Biochemist: The target is an MPN domain-containing protein from Chlorobiaceae.

Target sequence: MVTIPQYGIRLVRESEFRYANKKITGAEAVCDLLQTIGLHEKATEEFYSIYLSTKNDVLGVEMISRGTLTASLVHPREVFKGALLANAYALILAHNHPSGNVEPSNADKQVTAILTKAGNILDVKILDHVIIGSKEGYYSFRDHSLI

Starting minibinder: SKDALAAEHLDRIAELLDAVAEAVFRAGPEAARRWADSRETFLGKEFPVVRAEVAADLGGLSPEIERKLERIKSRIEEYIREARS

Structural biologist: All structures and mutation effects discussed here are computed predictions, not measurements.

Biochemist: What is the expected outcome of the binder mutation F42->W?

Structural biologist: Binding is likely impaired relative to the start. In helix 2, F42 rests against target N120 and I121. Tryptophan keeps both contacts and hydrogen-bonds to the N120 backbone, but binder V50 and V54 lose target K117. The larger ring may displace the helix.

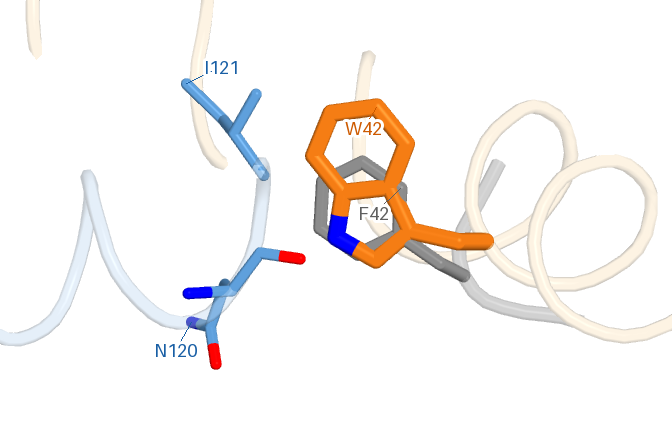
F42->W beside target N120 and I121, with the old side chain gray, the new one orange and target residues blue. These views use one predicted model apiece and draw its polar contacts as dashes; a bond that most other predictions lack is treated as absent in the text.

Biochemist: True or false: R39->M strengthens binding.

Structural biologist: False; predicted binding is far weaker. R39, in helix 2, forms a salt bridge with target D123 and hydrogen-bonds to the backbone of N120 and I121. Methionine's side chain can do neither, which may be why the variant cannot be placed reliably.

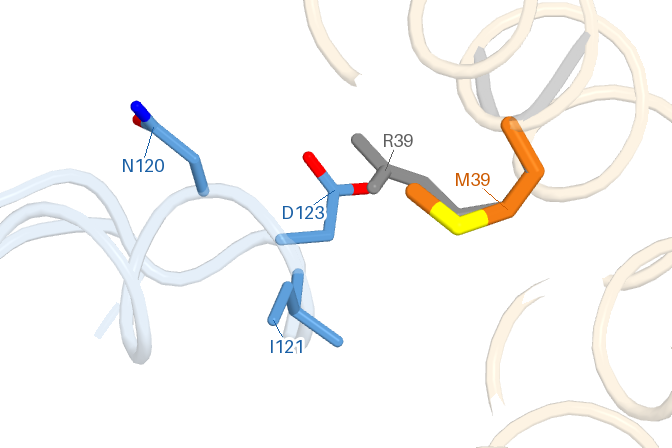
R39->M overlaid on the earlier pose, with target N120, I121 and D123.

Biochemist: Is F42->Q predicted to be an improvement?

Structural biologist: No, a large step backward, with no dependable binding arrangement. Polar glutamine is probably a poor substitute for the ring covering target I121.

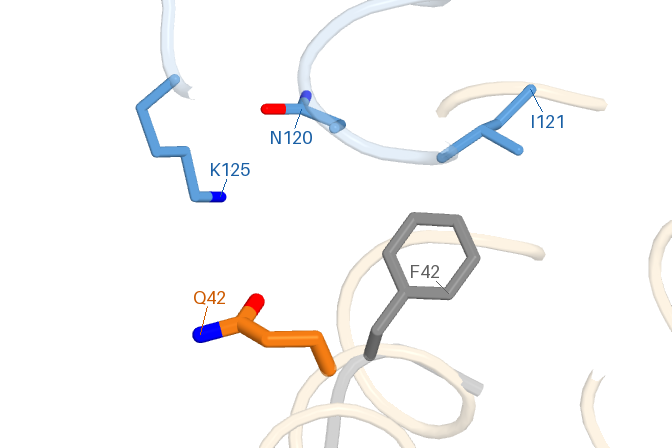
F42->Q overlaid on the earlier pose, with target N120, I121 and K125.

Biochemist: Is R12->E going to bind worse?

Structural biologist: No, it is predicted to bind far better. In helix 1, R12 lies against another positive residue, target R77. Glutamate replaces that likely repulsion with a salt bridge and hydrogen-bonds to target H75 and the R77 backbone. Binder E15 also pairs with R77, and binder L16 gains target P76 and F80. This becomes the template for further mutations.

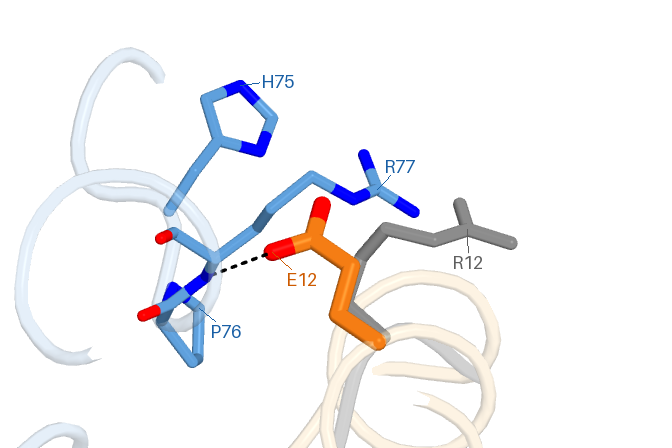
R12->E with target H75, P76 and R77.

Biochemist: Is E12->R/D57->F favourable or unfavourable?

Structural biologist: Strongly unfavourable in the prediction, which finds no trustworthy placement. Restoring arginine beside target R77 is the likely cause. However, helix 2 also loses an aspartate that grazes target K117, and this round cannot separate the effects.

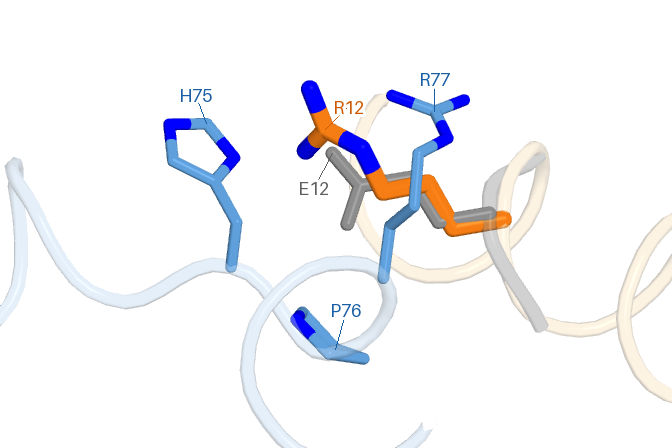
E12->R overlaid on the earlier pose, with target H75, P76 and R77.

Biochemist: Does V50->L reduce affinity?

Structural biologist: No, predicted affinity increases. In the template, this helix 2 valine only brushes target I121. The longer leucine packs against both I121 and K117, plausibly burying more nonpolar surface, while binder E46 gains a salt bridge to target K125. L50 joins the template.

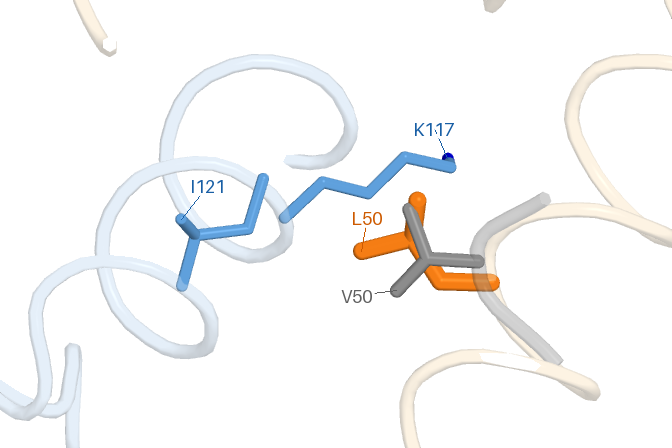
V50->L with target K117 and I121.

Biochemist: What outcome is expected for R39->H?

Structural biologist: Binding is likely comparable to the template, which keeps R39. Histidine loses the salt bridge, yet still touches target D123 and hydrogen-bonds to the I121 backbone. Hydrogen bonding may matter more here than positive charge.

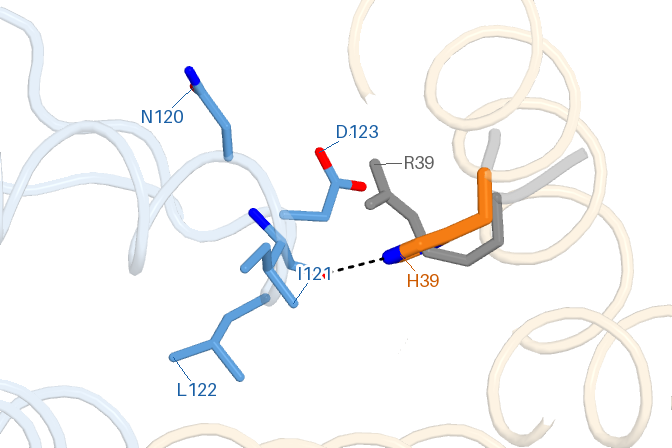
R39->H with target N120, I121, L122 and D123.

Biochemist: True or false: E12->Y/V20->Y strengthens binding.

Structural biologist: False; modelled binding weakens. Y12 hydrogen-bonds to target R77, but the salt bridges from binder positions 12 and 15 disappear. Further along helix 1, Y20 keeps valine's contacts with target L84 and L122, adding F80, V124 and backbone hydrogen bonds. The lost charge pairing may outweigh those gains, though neither mutation is tested alone.

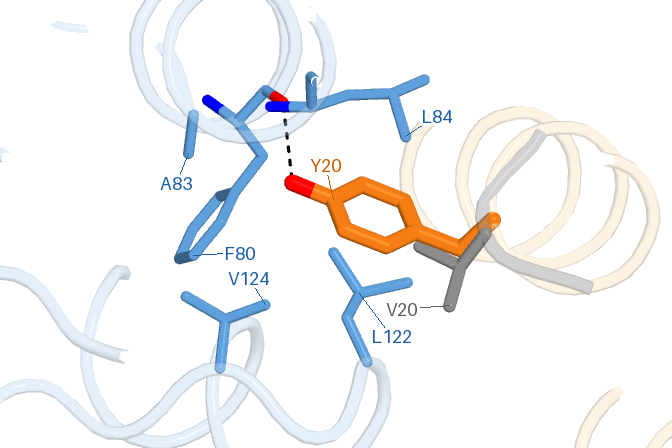
V20->Y with target F80, L84, L122 and V124.

Biochemist: Is D37->A predicted to improve on the template?

Structural biologist: No, it is roughly equal and is not kept. Neither residue at this helix 2 position makes lasting contact with the target.

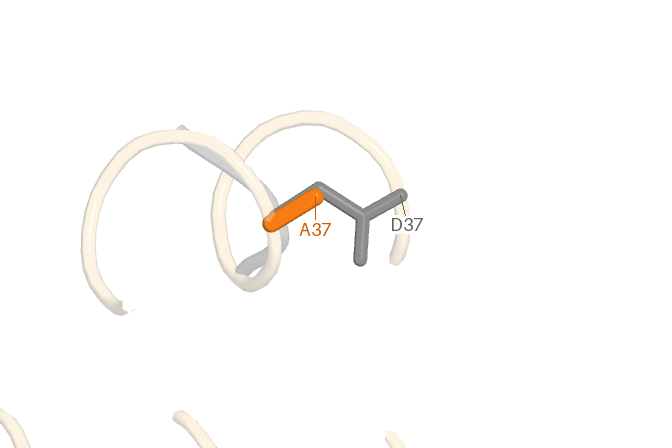
D37->A, with no target residue near enough to draw.

Biochemist: Will D3->E/H9->V bind worse?

Structural biologist: No, about equally, by prediction. Both lie in helix 1. D3 only skims the target around I114, and E3 has no stable contact. V9 preserves histidine's packing against target P76 and I114, which may be sufficient. The template is unchanged.

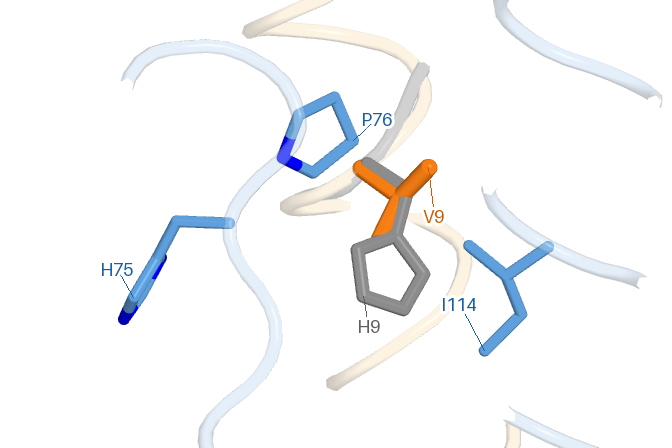
H9->V with target H75, P76 and I114.

Biochemist: Is R39->H/I76->Y favourable or unfavourable?

Structural biologist: Neither; the prediction looks neutral. H39 hydrogen-bonds to target D123 in place of the salt bridge. In helix 3, binder I76 scarcely reaches target I121, whereas tyrosine hydrogen-bonds to its backbone. Losses elsewhere, including binder L50 against target K117, may offset that. Neither mutation is kept.

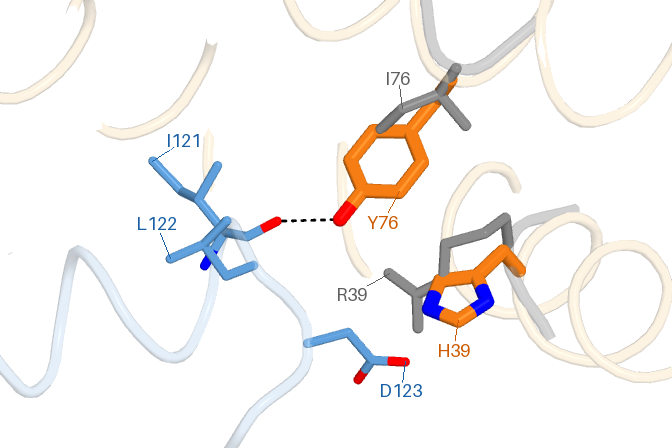
R39->H/I76->Y with target I121, L122 and D123, the old binder overlaid on the new pose.

Biochemist: Does H9->Q reduce affinity?

Structural biologist: No, computed affinity seems steady. Glutamine sits against target P76 and I114 as histidine does, and the template retains H9.

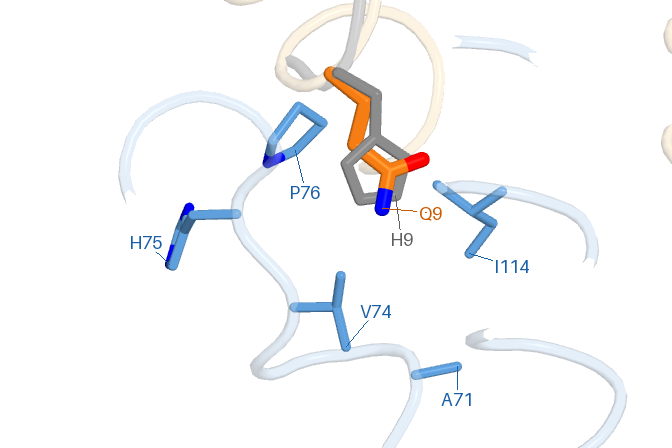
H9->Q with target A71, V74, H75, P76 and I114.

Biochemist: What is the expected result of R39->D?

Structural biologist: Binding is likely much impaired, and no convincing complex emerges. Aspartate is short, cannot donate arginine's hydrogen bonds, and would probably repel target D123.

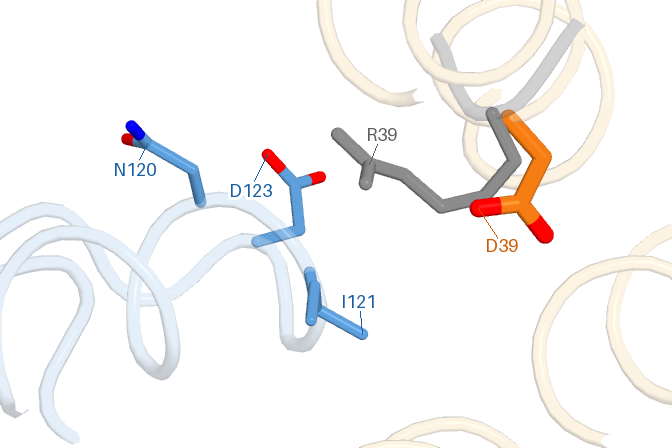
R39->D overlaid on the earlier pose, with target N120, I121 and D123.

Biochemist: True or false: A4->V/L16->H strengthens binding.

Structural biologist: False; predicted binding drops sharply. Both are in helix 1, where position 4 hardly meets the target with either residue. L16 nestles among target P76, R77, F80 and L122. Histidine remains in contact and even hydrogen-bonds to the R77 backbone, but burying a polar ring in this largely hydrophobic patch may be costly. The paired change leaves that unproven.

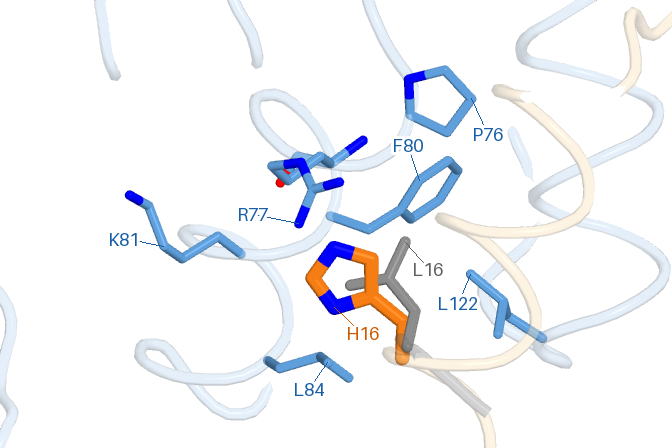
L16->H with target P76, R77, F80, K81, L84 and L122.

Biochemist: Is H9->W predicted to be an improvement?

Structural biologist: No, roughly equal, so H9 stays. Tryptophan retains target P76 and I114 and reaches A71, while binder L5 loses target I114 and K117. Position 9 seems to accept very different sizes.

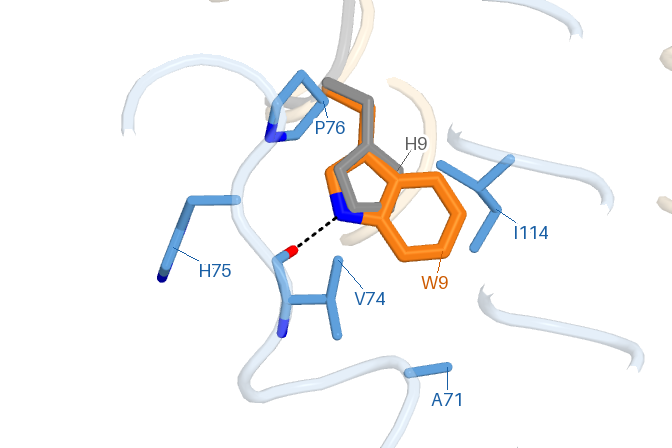
H9->W with target A71, V74, H75, P76 and I114.

Biochemist: Is V20->K/F47->W going to bind worse?

Structural biologist: No, it is expected to bind better, and both mutations are kept. Like valine, K20 lies against target L84, but it also hydrogen-bonds to the backbone of L122 and D123. In helix 2, F47 has no consistent target contact, whereas the larger tryptophan reaches target I121. Either or both could account for the gain, which comes despite binder S38 losing its hydrogen bond to target D123.

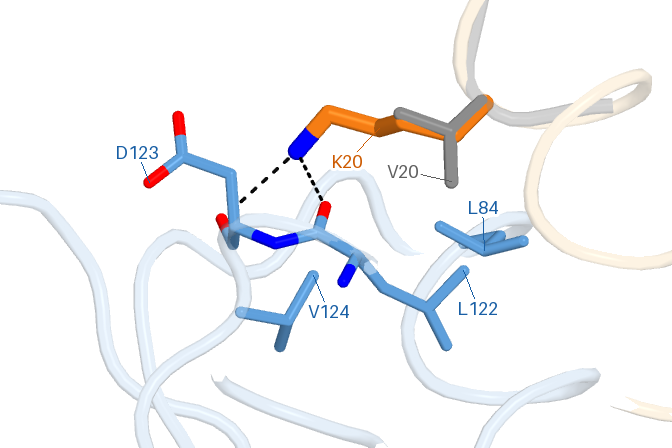
V20->K with target L84, L122, D123 and V124.

Biochemist: Which design ranks highest overall?

Structural biologist: The one carrying R12->E/V20->K/F47->W/V50->L, predicted to bind far better than the start.

Its sequence: SKDALAAEHLDEIAELLDAKAEAVFRAGPEAARRWADSRETFLGKEWPVLRAEVAADLGGLSPEIERKLERIKSRIEEYIREARS

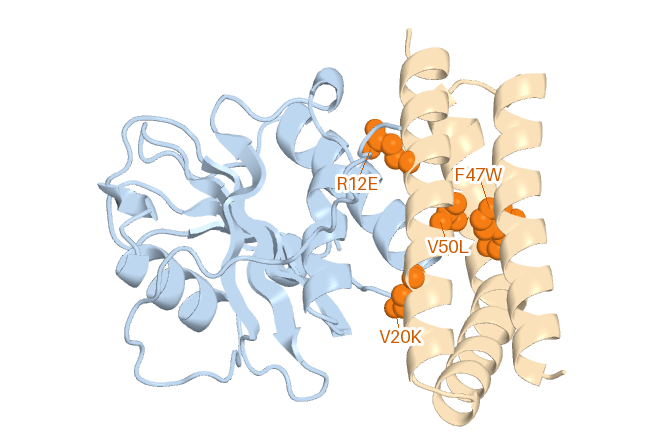
The final complex, with the target pale blue, the binder pale orange and side chains differing from the start as orange spheres.

Biochemist: What does this target want from a binder?

Structural biologist: On helix 1, the predictions favour acidic residues at 12 and 15 facing target R77, and leucine at 16 against target F80 and L122. On helix 2, they favour hydrophobic cover for target I121, from phenylalanine at 42 and leucine at 50, and a hydrogen-bond donor at 39, arginine or histidine, beside target D123. Lysine at 20 and tryptophan at 47 are supported as a pair. Binder positions 3, 9 and 37 tolerate the changes tried.

The predictions argue against arginine at 12, methionine or aspartate at 39, and glutamine or tryptophan at 42. Tyrosine at 12 or 20 and histidine at 16 are also suspect, though only from paired mutations.